The target is an immunity protein 30 domain-containing protein from Clostridium, or possibly one domain of it. Its binding site spans helices and loops, with acidic side chains lying among tyrosines and other hydrophobic residues.

Target sequence: MTDYANLANTEVDKLLKGEIKDMYGKYIEEIICELLIWALHSNKKANEFFINILDDSELLELLFYILLDESEDYSNDARIAAAHYIGKFDEDLLKKHKDEILYALTYEIHALHPFVNQKRPSWLNEK

Starting design, a helical minibinder of 69 residues: SIEAELERRREFMKRVRRVGREYVREGRASEAHARAAKLEIARAVAAQPPGVDLDAFMRRHPELLAEPQ

Modelled complex:
Amino acid sequence: MTDYANLANTEVDKLLKGEIKDMYGKYIEEIICELLIWALHSNKKANEFFINILDDSELLELLFYILLDESEDYSNDARIAAAHYIGKFDEDLLKKHKDEILYALTYEIHALHPFVNQKRPSWLNEK
Amino acid sequence: SIEAELERRREFMKRVRRVGREYVREGRASEAHARAAKLEIARAVAAQPPGVDLDAFMRRHPELLAEPQ
């Protein structure tokens, strides 16, 4: 337990110490995917990274790209974590992605649902 | 366009992930090495100017995917 936690913090520190965005200012997918996996495994620093930028529309778009990629290129852990953090984003941003949320809610695996274990926002049923 | 370049880089990284998985399956790299190499390649690609020949870039750095014996 303690040894795994120390390894996880070391790996997350390496991810956060380097460049996280490319020369166009876009998030580097591989970095975000690894942070998602560590956050799913309860790493506090990885979780803090995401909860402090829940108003970043570029991050939100990337999380949907990861969640909705059915080609099995992304690990299930990354996709599950993406769904988890999508559900925490600013409501005004989420409303712009209503169709993508509704599509994800059709998945058989409930861990891929934004708002899992929560009441779904009522605006998902509005026109 | 920027969008076309980003898509080209995304497709390249899909190939890197696939090669890394194959190397691990074949015993040519550990999982830890393949993961570290993938991240290093992703950062190196992210720093390249538009239009760079990504395949030539990888040929100059073949060591990034395979562990030294």

All structures and binding effects here were predicted by computer, and none was measured in a lab.

The first trial was R10I/R17Y/Q48W/P50F. In the binder's first helix, Arg10 paired with target Glu29 and leaned on Tyr65, while Arg17 formed salt bridges with target Glu30 and Asp73. In a binder loop, Gln48 grazed target Met23 and Pro50 rested against it. With these swaps, predicted affinity fell sharply. No reliable pose emerged, so the damage could not be traced to helix or loop.

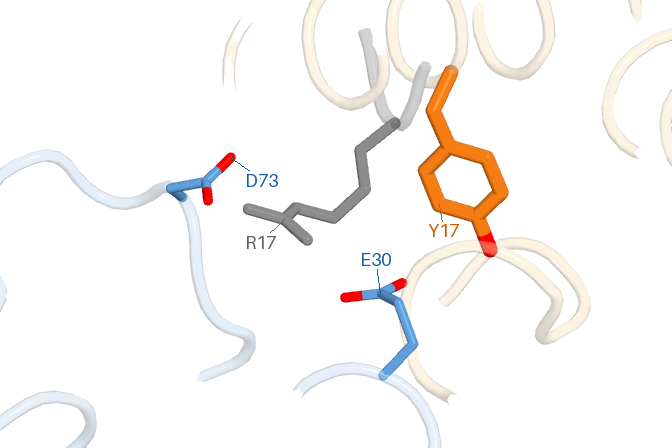
R17Y near target Glu30 and Asp73, with the variant laid onto the earlier pose (old side chain gray, new orange, target residues blue). Dashes in these pictures mark polar contacts in a single prediction; the text follows the consensus of the predictions, so the two can differ.

H33R changed a second-helix histidine that had no stable contact with the target. If it were made, binding would probably be about the same. The arginine found no partner either, presumably lying too far from the acidic surface.

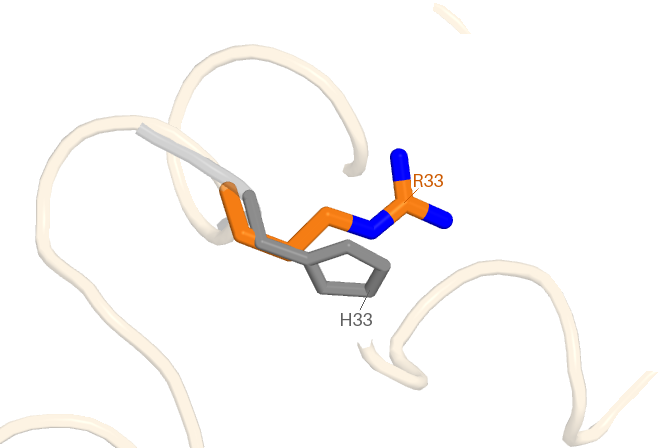
H33R, with no target residue near enough to draw.

R17F/A46T/A47G/P50Q revisited the binder's Arg17 and Pro50 and added two second-helix alanines. Ala46 nestled against target Asp22 and Ile28, while Ala47 had no lasting contact. Once the swaps were introduced, computed affinity dropped steeply. The variant could not be placed with confidence. Crowding by the branched threonine is one possible cause, though it was not tested alone.

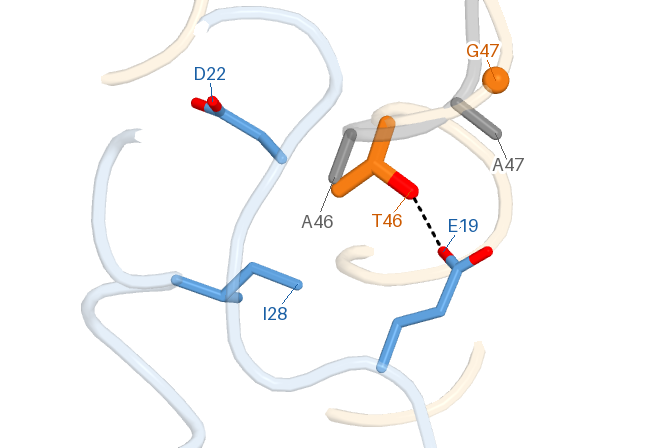
A46T and A47G with target Glu19, Asp22 and Ile28.

R9I/R10M/A47I/P49M replaced binder Arg10, the partner of target Glu29, along with Ala47 and two residues in glancing contact: Arg9 with target Tyr24, and the loop's Pro49 with target Met23. This variant was expected to bind far more weakly than the running best. It gave no trustworthy pose. Lost positive charge or an altered loop could each have contributed.

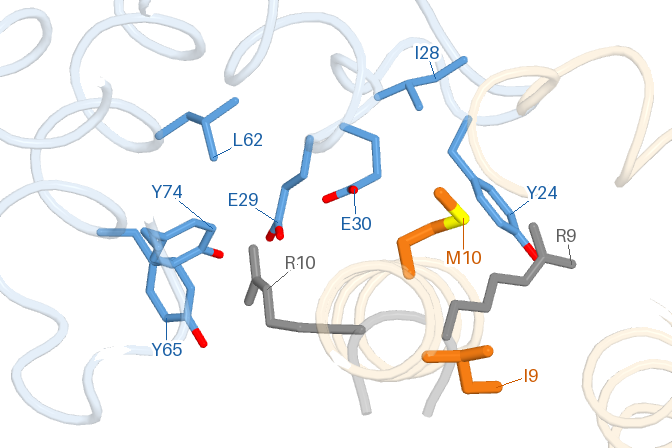
R10M and R9I laid onto the earlier pose, near target residues including Tyr24, Glu29 and Tyr65.

Next came R21Q/A42G/A46P/P50G. Binder Arg21, in the first helix, skimmed target Asp73, and Ala42, in the second, lay against target Glu30. Ala46 and Pro50 met the target's Asp22 and Met23, respectively. The modelled interaction suffered badly, and no convincing complex remained. Glycine and proline both tend to destabilize helices, so the second helix may have lost its shape.

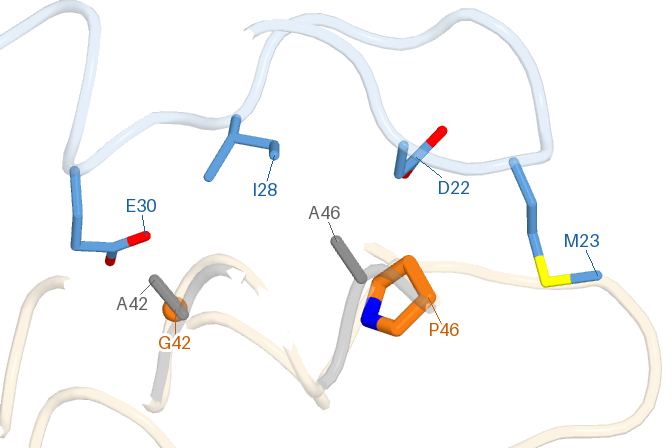
A46P and A42G with target Asp22, Met23, Ile28 and Glu30.

K14L/R17A/R35Q/K38R altered a group of basic binder residues. Lys14 brushed target Tyr65 and Asp73, a turn away from Arg17 and its salt bridges. On the second helix, Arg35 touched target Glu34, and Lys38 paired with target Glu30 and Glu34. The set was worth a look because it impaired predicted binding. Leu14 lay against Asp73 and Gln35 hydrogen-bonded to Glu34, but Ala17 held nothing, Arg38 met Glu30 without a salt bridge, and binder Leu39 left target Leu15. Losing charge pairs on both helices with no replacements probably did the harm.

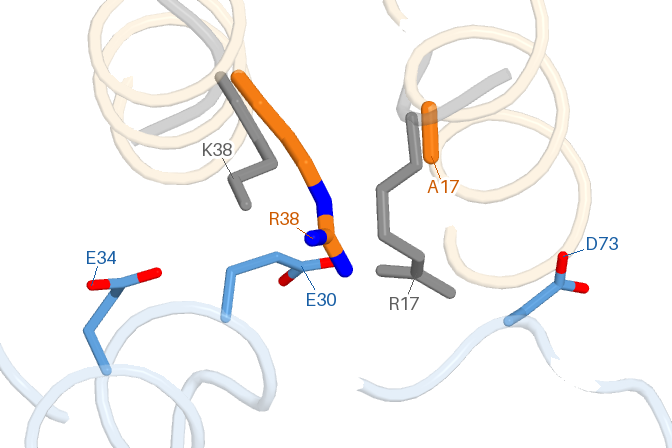
K38R and R17A with target Glu30, Glu34 and Asp73.

I2D put an acid near the binder's N-terminus, where isoleucine had rested on target Tyr24. With this modification, predicted affinity held steady. Asp2 made no stable contact, binder Leu6 let go of target Tyr24 and Lys26, and binder Pro50 left target Met23. Those contacts apparently contributed little.

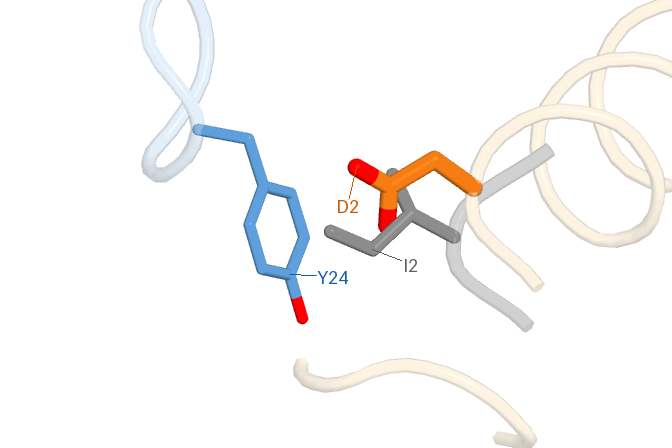
I2D beside target Tyr24.

E5A shortened another first-helix residue lying against target Tyr24. Were it made, binding would likely be little changed. Ala5 lost that contact, while binder Arg9 gained a salt bridge to target Asp22, which may have compensated.

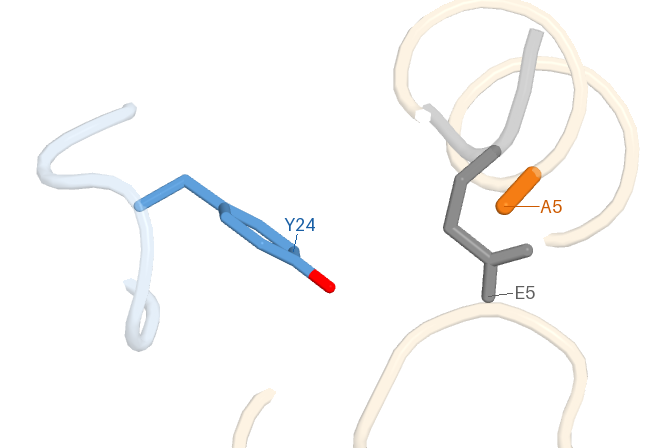
E5A beside target Tyr24.

A46Y put a large ring where the binder's methyl group had met target Asp22 and Ile28. With it introduced, computed affinity plunged. There was no dependable pose to inspect, but the likely explanation is that the helix runs too close to the target here to admit a tyrosine. The earlier sets containing threonine or proline at this position are consistent with that.

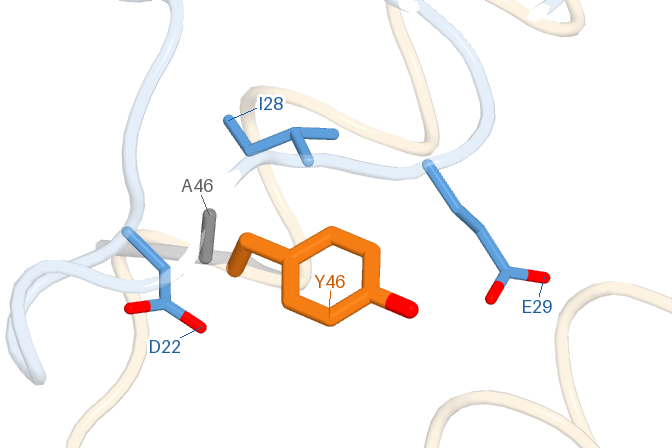
A46Y with target Asp22, Ile28 and Glu29.

I2V/E5L/R17E/K38L changed two binder residues touching target Tyr24, plus Arg17 and Lys38, which between them bridged to target Glu30, Glu34 and Asp73. The variant was predicted to bind on par with the running best. Val2 stayed on Tyr24 and Leu38 on Glu30, Leu5 disengaged, and Glu17 hardly reached Asp73. Contacts from binder Leu39 to target Leu15 and from Pro50 to Met23 disappeared. However, binder Arg9 and Arg18 picked up salt bridges to target Asp22 and Asp73, respectively, suggesting that other arginines could cover the losses.

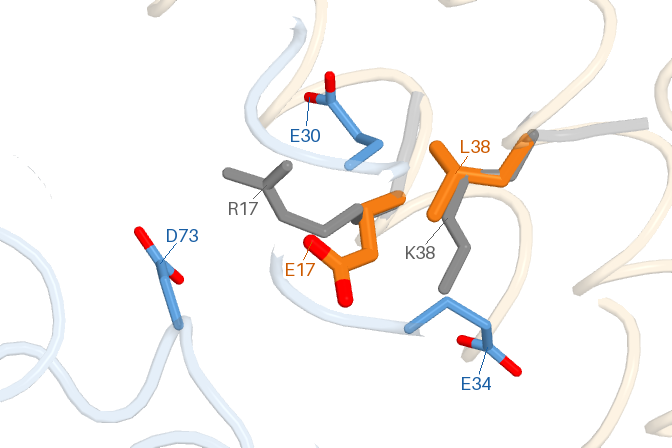
R17E and K38L with target Glu30, Glu34 and Asp73.

R21A removed the first-helix arginine that only skimmed target Asp73. The modelled interaction was essentially unaffected. Ala21 had no steady contact, and Asp73 traded its salt bridge with binder Arg17 for one with Lys14, so it seemed to accept several partners.

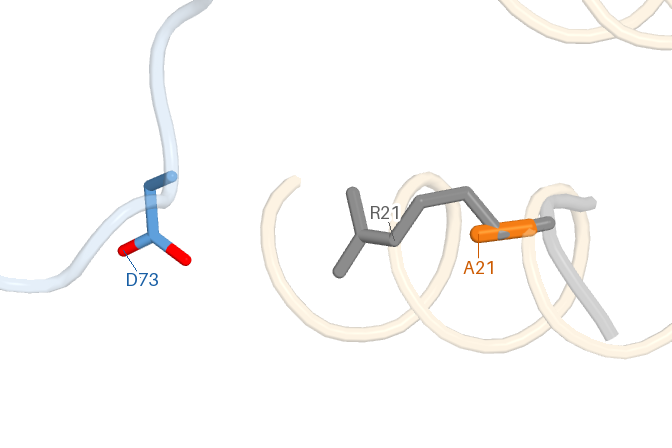
R21A near target Asp73.

H61F, still made on the starting design, replaced a third-helix histidine with no stable target contact. This swap deserved attention because it improved predicted binding, and the variant became the running best. Phe61 did not engage the target either, so the contacts don't explain the gain. Better packing within the binder is one guess.

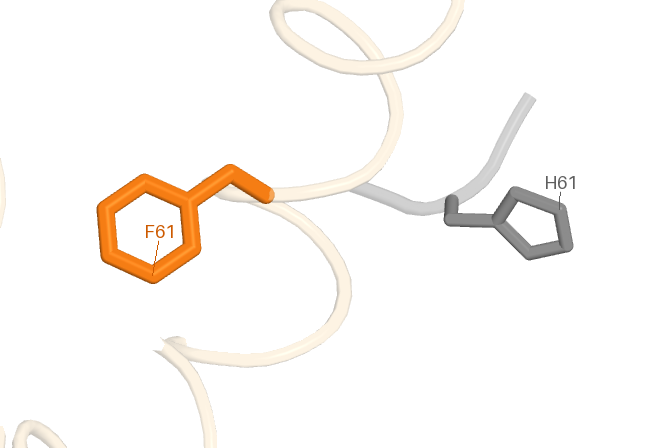
H61F, with the old binder laid onto the new pose and no target residue near enough to draw.

With Phe61 carried forward, R35E reversed the charge of a second-helix arginine that now formed a salt bridge with target Glu34. The swap lowered predicted affinity. Glu35 still lay against Glu34, and binder Leu39 lost target Leu15. Repulsion between the neighbouring carboxylates was the likely cause.

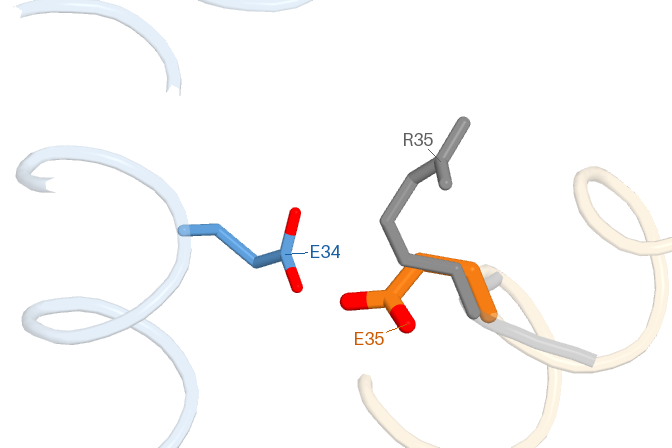
R35E beside target Glu34.

R43N shortened a second-helix arginine that hydrogen-bonded to the backbone of target Leu15 and Glu19 and lay across Gly18 and Ile31. If it were made, binding would probably be compromised. Asn43 only grazed target Glu19, Ile28 and Ile31, and binder Arg21 lost a hydrogen bond to the backbone of target Asp73. Asparagine can donate hydrogen bonds too, but it presumably lacked the reach.

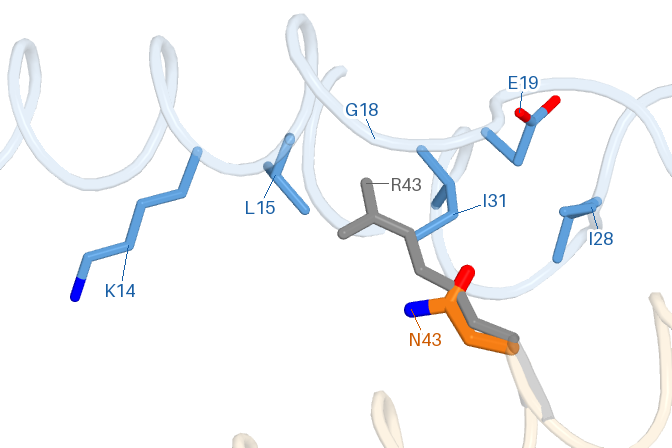
R43N with target residues including Leu15, Gly18, Glu19 and Ile31.

P49N exchanged the loop proline that lightly touched target Met23. With asparagine in place, computed affinity fell a long way, and no reliable pose was found. So slight a contact cannot explain this. Proline restricts the backbone and may have held the loop in shape, which would also fit the earlier set containing P49M.

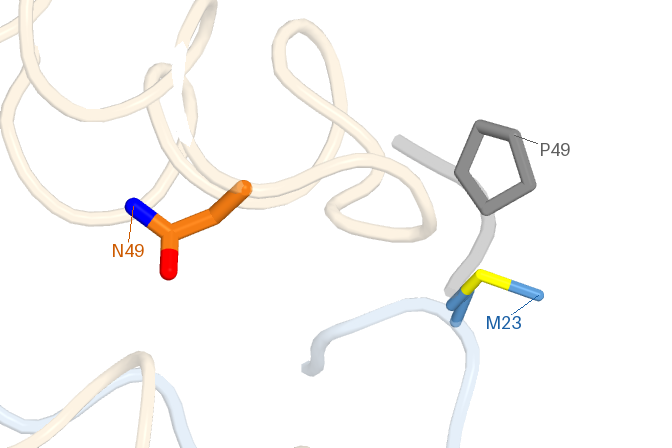
P49N laid onto the earlier pose, near target Met23.

R9V/R10W/Q48F/P50M again combined the first helix and the loop. Binder Arg9 and Gln48 brushed target Tyr24 and Met23, respectively, Arg10 held target Glu29 and Tyr65, and Pro50 now rested on both Met23 and Tyr24. The variant was expected to bind much more weakly than the running best. Trp10 kept Tyr65 but lost the salt bridge, Val9 disengaged, and Phe48 and Met50 made only glancing contacts. Binder Arg17 gained a bridge to Glu29, apparently too little to offset the changes in the helix, the loop or both.

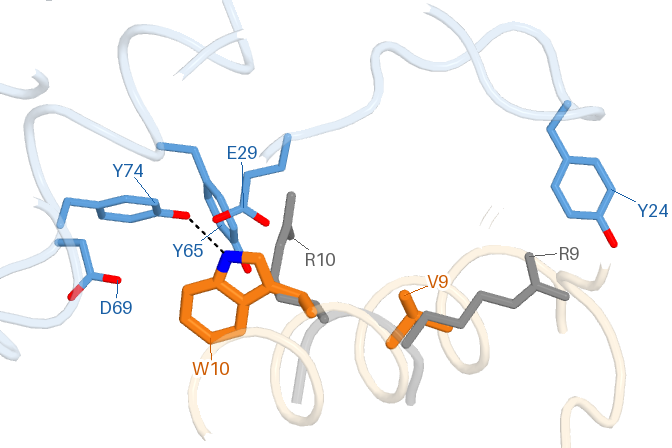
R10W and R9V with target residues including Tyr24, Glu29 and Tyr65.

In R17N/A29V/K38R/P62L, two swaps lay at the interface. Binder Arg17 had bridged target Glu30 and Asp73 and touched Tyr74, while binder Lys38 had paired with target Glu30 and Glu34. The binder's Ala29, in a loop, and Pro62, in the third helix, had no steady target contact. The predicted interaction benefited, and all four swaps were kept. Asn17 hydrogen-bonded to the backbone of Asp73, Arg38 bridged to Glu34, and binder Leu39 lost target Leu15. Val29 and Leu62 stayed off the interface. Removing a helical proline may have steadied the fold, but no single swap can be credited, and K38R had also appeared in a losing set.

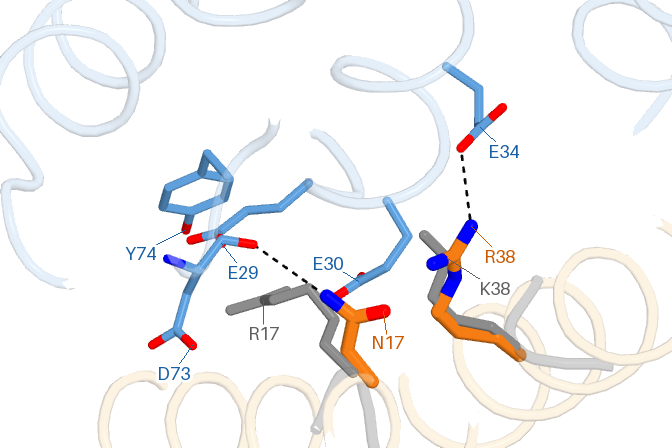
R17N and K38R with target Glu29, Glu30, Glu34, Asp73 and Tyr74.

The best design overall carried R17N/A29V/K38R/H61F/P62L. Its interface was modelled with confidence, and it was predicted to bind far better than the start.

Final sequence: SIEAELERRREFMKRVNRVGREYVREGRVSEAHARAARLEIARAVAAQPPGVDLDAFMRRFLELLAEPQ

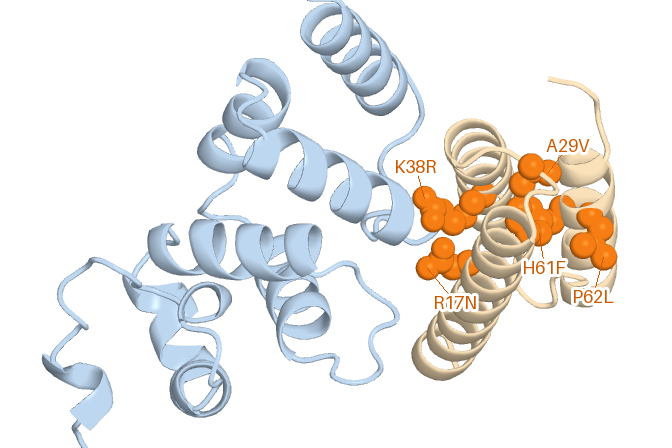
The final complex, with the target pale blue, the binder pale orange and the side chains that differ from the start as orange spheres.

For this target, the predictions favor basic side chains facing its acids. In the final model, binder Arg10 paired with target Glu29, Arg38 with Glu34, and Lys14 with Asp69, while Lys14, Arg18 and Arg21 all reached target Asp73. Single swaps support keeping binder Arg35 beside target Glu34, the long Arg43 for backbone hydrogen bonds, the small Ala46 against target Asp22 and Ile28, and Pro49 in the loop. Binder Arg10 and Pro50 also look worth keeping, though they were only changed alongside other residues.

Binder positions 2, 5, 21 and 33 tolerated the swaps tried singly, while 17 and 38 could change in some combinations, ending as asparagine and arginine. Away from the interface, phenylalanine was favored at 61. The predictions argue against an acid at 35, a short side chain at 43, bulk at 46, replacing the proline at 49, and stripping out several salt bridges with nothing to take their place.